Designing a minibinder against a bacterial SnoaL-like domain-containing protein

Target sequence: MSAADNKALVTAFYEQAFNDYQPEAAAAAHLGESYTQHNPEAHDGPQAFVGYVHWLRGQFPDLRLDIKRVIAEGDLVVTHSNLHLKPGDRGMAVADFWRVADGKIVEHWDVIQEVPEKSANDNTMF

Starting binder, 66 residues: SEEEARRYQAQIDRLEQERGDIERILASPELQGEEGAQLRATLYSMIGQIRRVLAVLRRWLREARQ

A model of the two together, with the target as the first chain:
Amino acid sequence: MSAADNKALVTAFYEQAFNDYQPEAAAAAHLGESYTQHNPEAHDGPQAFVGYVHWLRGQFPDLRLDIKRVIAEGDLVVTHSNLHLKPGDRGMAVADFWRVADGKIVEHWDVIQEVPEKSANDNTMF
Amino acid sequence: SEEEARRYQAQIDRLEQERGDIERILASPELQGEEGAQLRATLYSMIGQIRRVLAVLRRWLREARQ
């Protein structure tokens, strides 16, 4: 698949899981069985991803993912996003790294930073 | 507001109870061997997720009380 196809796949997956509140459908459509997770606070596999989304939504029913930009090179896609846990919050800055193989997302890494109240500059984190 | 603060406090209390329950399970002797490795990893993952959410809720609680 092309880099453009990989970007579209990852974007559609992430939007469906988090913003359409359909993590089972998103995982069934787009995650490989071997979905390898590198976040030390998360477990491997599509079922662990689905469980996490449901649990997080239980804590924050109005959460919203705002994907700011997506880049791809080869089989890797990077999403840079603001995850809002409630309307009007500053959010969580998330960089996600996704590996695509055979039209499926098979591997994930991330870095997450809470958006701070104060900044040394006049720009957002996005 | 006092109403928001009560909601956040109740959510914090539930998550702290859940974390405590998980920590007690993790301390159990049955989980210290190789057979318990996958369950331990899952439980540590849950503690990490709970810890992050608690940090957010505690901040929102402080803000609601101002």

The site combined a target helix carrying Tyr52, Trp55 and Gln59 with nearby loops, which supplied hydrophobic Phe60 and Leu85 and polar Glu41, His43, Lys86, Asp89 and Arg90. A strand contributed Met92 and Glu114. The binder met this surface mainly through its second helix, while its first reached target Gln59 and Lys86.

All structures and outcomes here were computed predictions, and binding was never measured. Each candidate introduced substitutions into the current lead, the best binder so far, and was compared with it.

1. Changing leucine 15 to asparagine, glutamate 18 to isoleucine and valine 53 to isoleucine made predicted binding much weaker. Binder Leu15 had rested against target Gln59, Glu18 had grazed target Trp55, and Val53 had nestled among target Trp55, Gln59 and Phe60. The candidate could not be placed reliably, so no single substitution could be blamed.

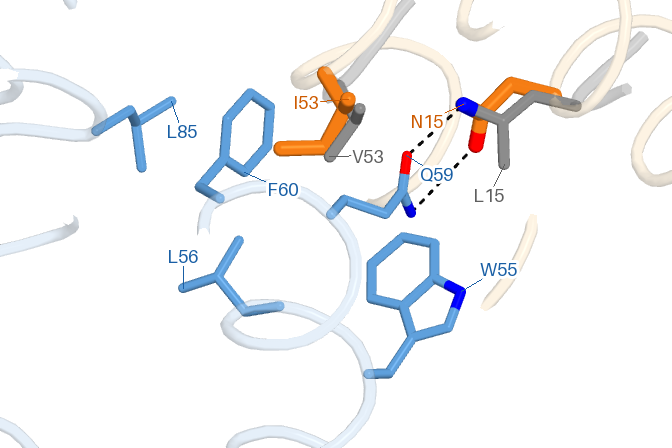
Valine 53 to isoleucine and leucine 15 to asparagine, with old side chains gray, new ones orange, and target residues including Trp55, Gln59 and Phe60 blue. Throughout, dashed lines are the polar contacts of just the one model drawn; the text goes by what most predictions agree on, which may be fewer bonds.

2. Leucine 15 to valine with valine 53 to isoleucine was expected to hurt. Binder Val15 added contact with target Trp55, while Ile53 exchanged target Gln59 for Leu56. Despite gains elsewhere, hydrogen bonds to target Gln59, His43 and the Glu41 backbone disappeared, suggesting that the reshaped side chains shifted how the binder sat.

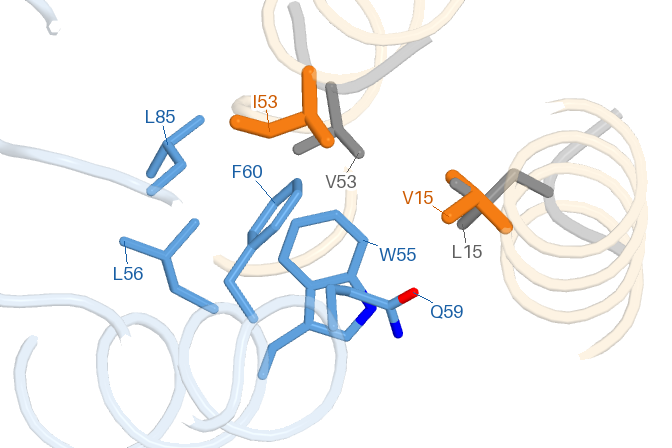
Valine 53 to isoleucine and leucine 15 to valine, beside target Trp55, Leu56, Gln59 and Phe60.

3. Together, glutamate 18 to glutamine, serine 45 to alanine and arginine 59 to leucine were predicted to be harmful. Without a hydroxyl, binder Ala45 lost the hydrogen bonds to the backbone of target Glu41 and Ala42, and uncharged Leu59 lost the salt bridge to target Glu114. Either loss could have mattered. Binder position 18 still only brushed target Trp55.

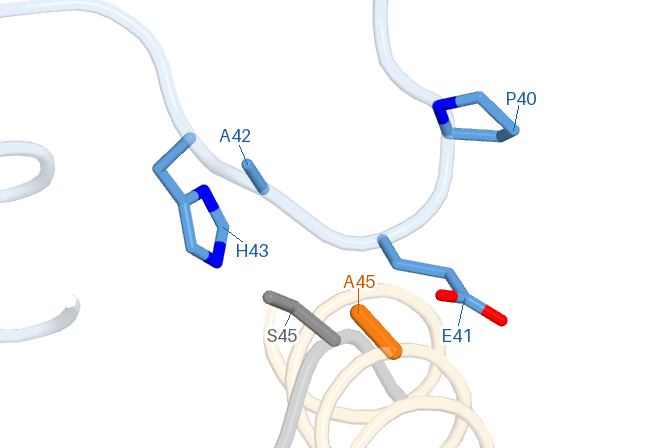
Serine 45 to alanine, with target Pro40, Glu41, Ala42 and His43.

4. With serine 45 to histidine, isoleucine 50 to threonine and valine 56 to glutamate, predicted binding was far weaker. No dependable arrangement of the complex emerged. Binder Ile50 had lain against target Trp55 and Val56 against target Phe60 and Leu85, so polar replacements plausibly suited those surfaces poorly. Histidine may also have crowded the target loop.

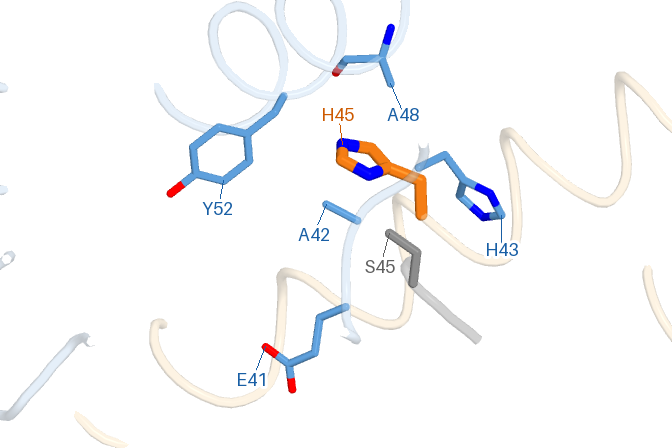
Serine 45 to histidine, near target Glu41, Ala42, His43 and Tyr52.

5. Glutamine 11 to methionine, on its own, weakened predicted binding. This first-helix glutamine had hydrogen-bonded to both the side chain and the backbone of target Gln59. Methionine leaned on target Phe60 instead, and binder Val53 lost contact with target Gln59. The new hydrophobic contact apparently did not repay those losses.

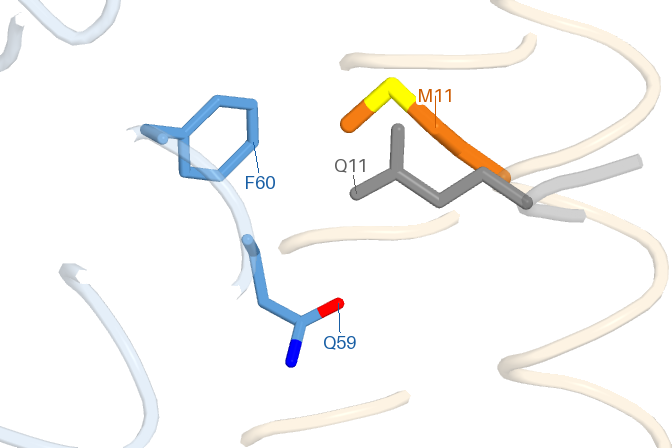
Glutamine 11 to methionine, beside target Gln59 and Phe60.

6. Valine 56 to leucine was predicted to be harmful. The longer side chain left target Phe60 and Leu85 for Met92 and Glu114, while binder Gln11 and Val53 lost interactions with target Gln59. Both valine and leucine are hydrophobic, so shape was the likelier cause.

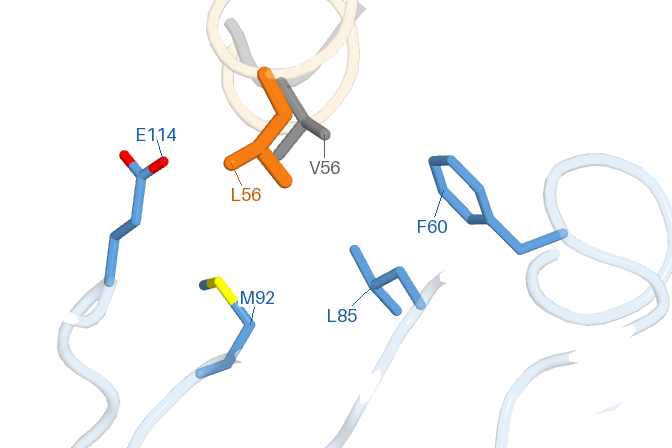
Valine 56 to leucine, among target Phe60, Leu85, Met92 and Glu114.

7. Pairing serine 45 to aspartate with valine 56 to leucine was expected to hurt greatly, and left the binder's placement uncertain. Leucine alone had cost less, which implicated aspartate, at least in this combination. It cannot donate serine's hydrogen bond to the target backbone, and target Glu41 may have repelled it.

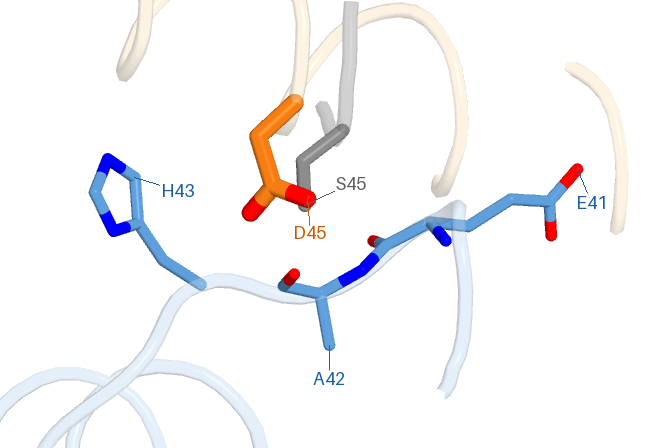
Serine 45 to aspartate, beside target Glu41, Ala42 and His43.

8. Glutamine 11 to serine and glutamine 49 to leucine gave much weaker predicted binding, without a trustworthy model of the complex. Binder Gln49 had contacted target Tyr52 and Trp55 while hydrogen-bonding to the target's Glu41 backbone, a bond leucine's side chain cannot make. Serine may also have been too short to reach target Gln59.

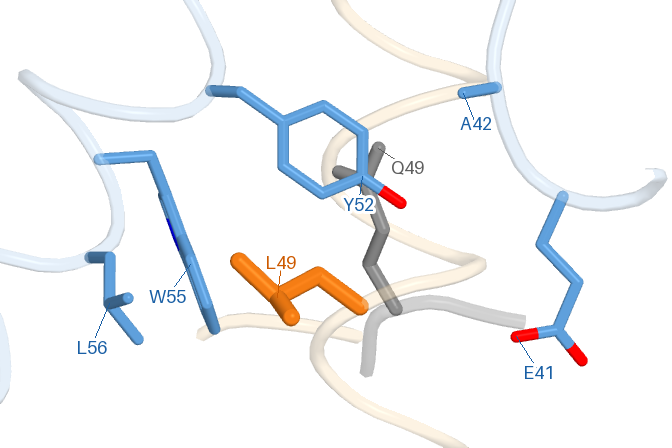
Glutamine 49 to leucine, with target Glu41, Tyr52 and Trp55.

9. Leucine 15 to asparagine plus valine 53 to leucine was predicted to be very harmful. Both original side chains had touched target Gln59, and the valine also met target Trp55 and Phe60. The new contacts could not be resolved. Asparagine 15 had also appeared in the first candidate, making it a suspect, though it was never tested alone.

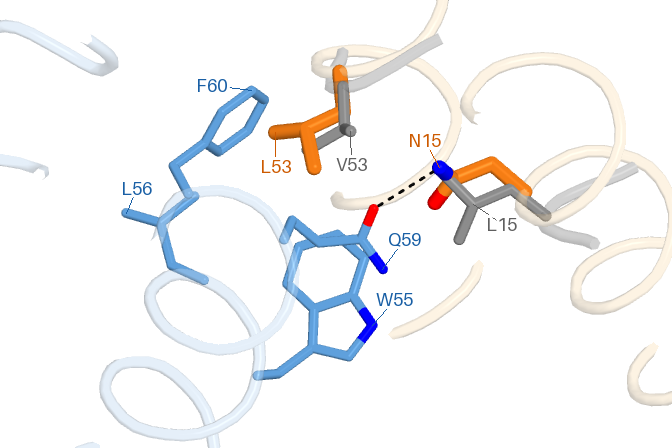
Valine 53 to leucine and leucine 15 to asparagine, near target Trp55, Gln59 and Phe60.

10. After glutamine 11 to threonine, arginine 52 to glutamate and arginine 59 to methionine, predicted binding was far weaker. No reliable bound structure resulted. The arginines had formed salt bridges with target Glu41 and Glu114, respectively. Removing both and setting a negative charge near target Glu41 probably contributed, although threonine's share was unknown.

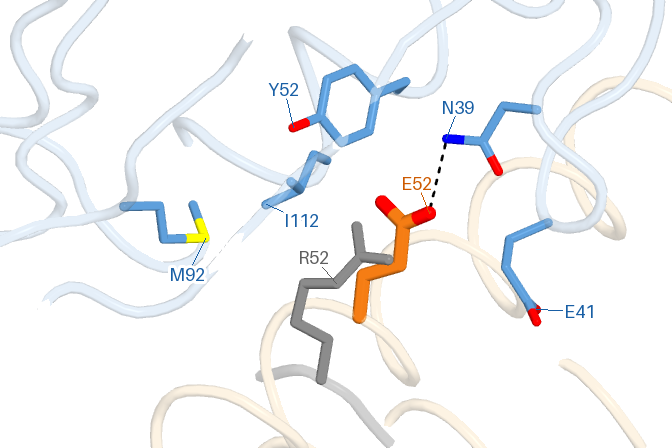
Arginine 52 to glutamate, with target Asn39, Glu41, Tyr52 and Ile112.

11. Valine 56 to isoleucine was predicted to be harmless, but offered no clear gain. Isoleucine traded target Phe60 for Met92 and, unlike leucine, stayed against target Leu85. Branching close to the backbone, as in valine, may have preserved the fit. The starting design remained the current lead.

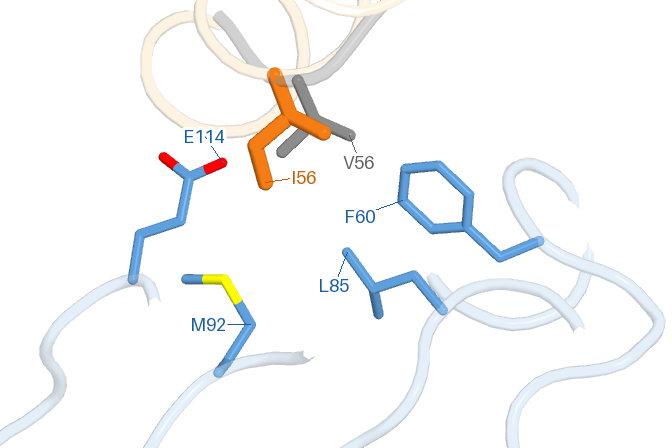
Valine 56 to isoleucine, among target Phe60, Leu85, Met92 and Glu114.

12. Alanine 41 to lysine made predicted binding stronger, and this candidate became the current lead. At this second-helix position, both side chains only skimmed target His43, so the contacts did not explain the gain.

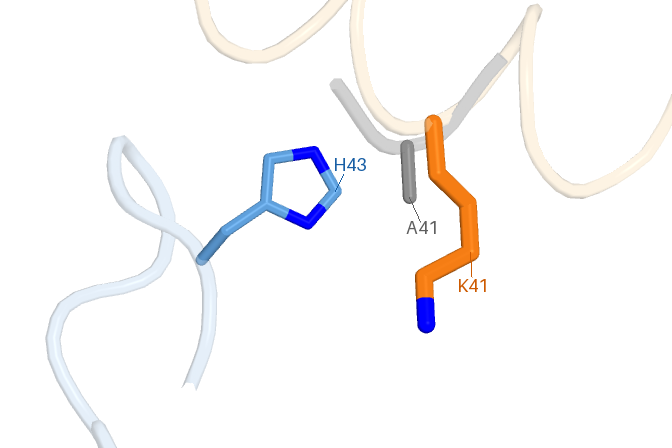
Alanine 41 to lysine, beside target His43.

13. Isoleucine 50 to asparagine was expected to hurt severely. Isoleucine had sat against target Trp55, which asparagine scarcely reached. As the sole substitution, it gave good reason to infer that this large aromatic ring needed a hydrophobic partner at binder position 50.

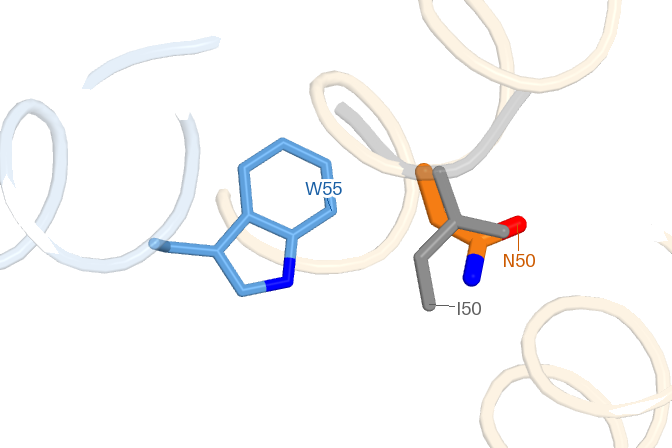
Isoleucine 50 to asparagine, beside target Trp55.

14. Glutamine 11 to histidine, isoleucine 25 to arginine and tryptophan 60 to phenylalanine were jointly predicted to be helpful, and all entered the current lead. Binder His11, unlike the earlier methionine, kept a hydrogen bond to target Gln59. The binder's new Phe60 retained tryptophan's contacts with target Phe60, Lys86 and Asp89, but not Leu85. Binder position 25 made no lasting contact before or after. Elsewhere, binder Arg59 gained a salt bridge to target Asp89, Val56 regained contact with target Phe60, and Glu63 no longer lay near the like-charged target Glu117. No substitution could be credited individually.

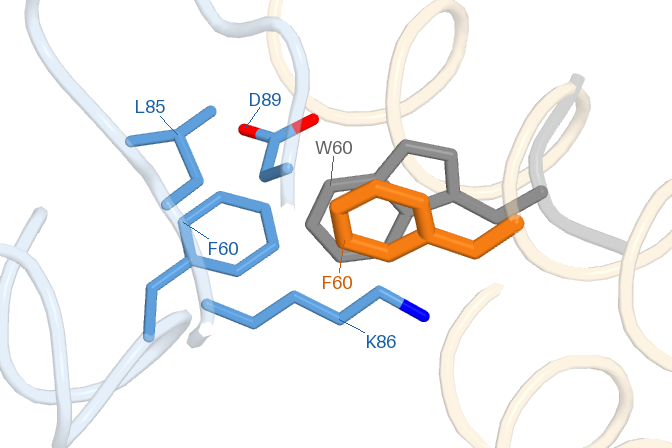
Binder tryptophan 60 to phenylalanine, with target Phe60, Leu85, Lys86 and Asp89.

15. Isoleucine 22 to histidine with glutamine 49 to asparagine was expected to help, and both were carried forward. The shorter binder Asn49 stayed against target Tyr52 and Trp55 but gave up the hydrogen bond to the target's Glu41 backbone, which therefore seemed dispensable. Neither residue at binder position 22 engaged the target consistently. Binder Phe60 now reached target Leu85, a possible source of the gain.

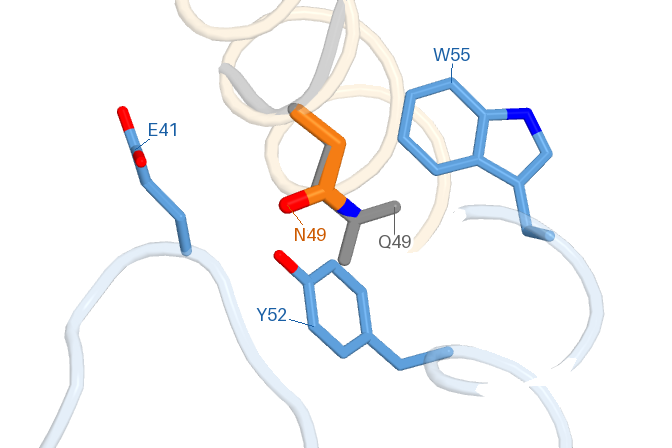
Glutamine 49 to asparagine, near target Glu41, Tyr52 and Trp55.

16. Lysine 41 to serine and phenylalanine 60 to glutamate left predicted binding much weaker, and neither was kept. Binder Ser41 gained hydrogen bonds to target His43, but Glu60 lost the ring's contacts with target Phe60, Leu85 and Lys86 and hardly met Asp89. Binder Arg59 also lost its salt bridge to target Asp89. Replacing an aromatic ring with a negative charge at this partly hydrophobic, partly acidic patch was the likelier cause, though losing the helpful lysine may have contributed.

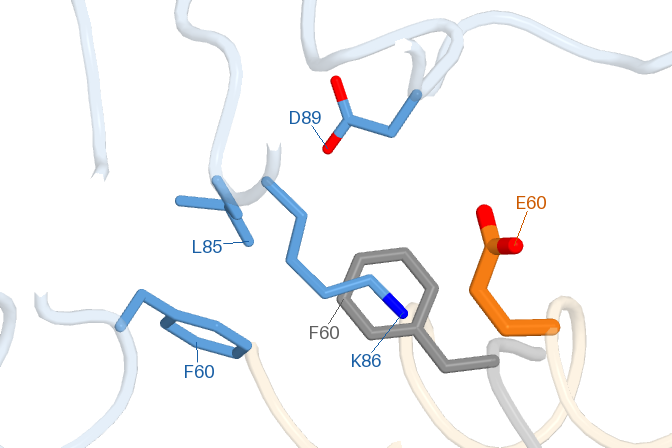
Binder phenylalanine 60 to glutamate, with target Phe60, Leu85, Lys86 and Asp89.

The best design was candidate 15, which carried His11, His22, Arg25, Lys41, Asn49 and Phe60. Its interface was modelled with confidence, and its predicted binding was far stronger than the starting binder's.

Final sequence: SEEEARRYQAHIDRLEQERGDHERRLASPELQGEEGAQLRKTLYSMIGNIRRVLAVLRRFLREARQ

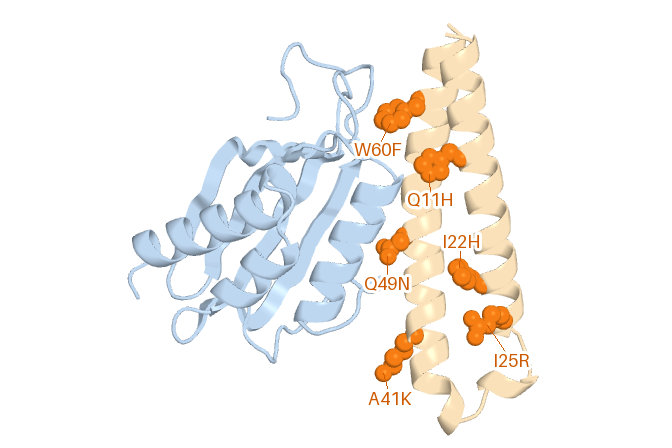
The final complex, with the target pale blue, the binder pale orange and side chains that differ from the start as orange spheres.

Overall, the predictions favored a closely fitted hydrophobic face on the binder's second helix: Ile50 against target Trp55, Val53 and Leu57 against target Phe60, valine or isoleucine at 56 against target Leu85, and an aromatic ring at 60 beside target Phe60, Leu85 and Lys86. Around it they favored polar partners: a hydrogen-bonding residue at 11 for target Gln59, Thr42 and Ser45 for the target's Glu41 to His43 loop, and an amide at 49 against target Tyr52 and Trp55. Binder arginines 51 and 52 paired with target Glu41, Arg59 with target Asp89 and Glu114, and Glu63 with target Arg90. Lysine was preferred at binder position 41, for reasons unclear.

The clearest things to avoid in the binder were asparagine at 50, leucine at 56 and methionine at 11. On the less certain evidence of combined substitutions, the predictions also disfavored larger residues at 53, asparagine at 15, and acidic side chains at 45, 52, 56 or 60.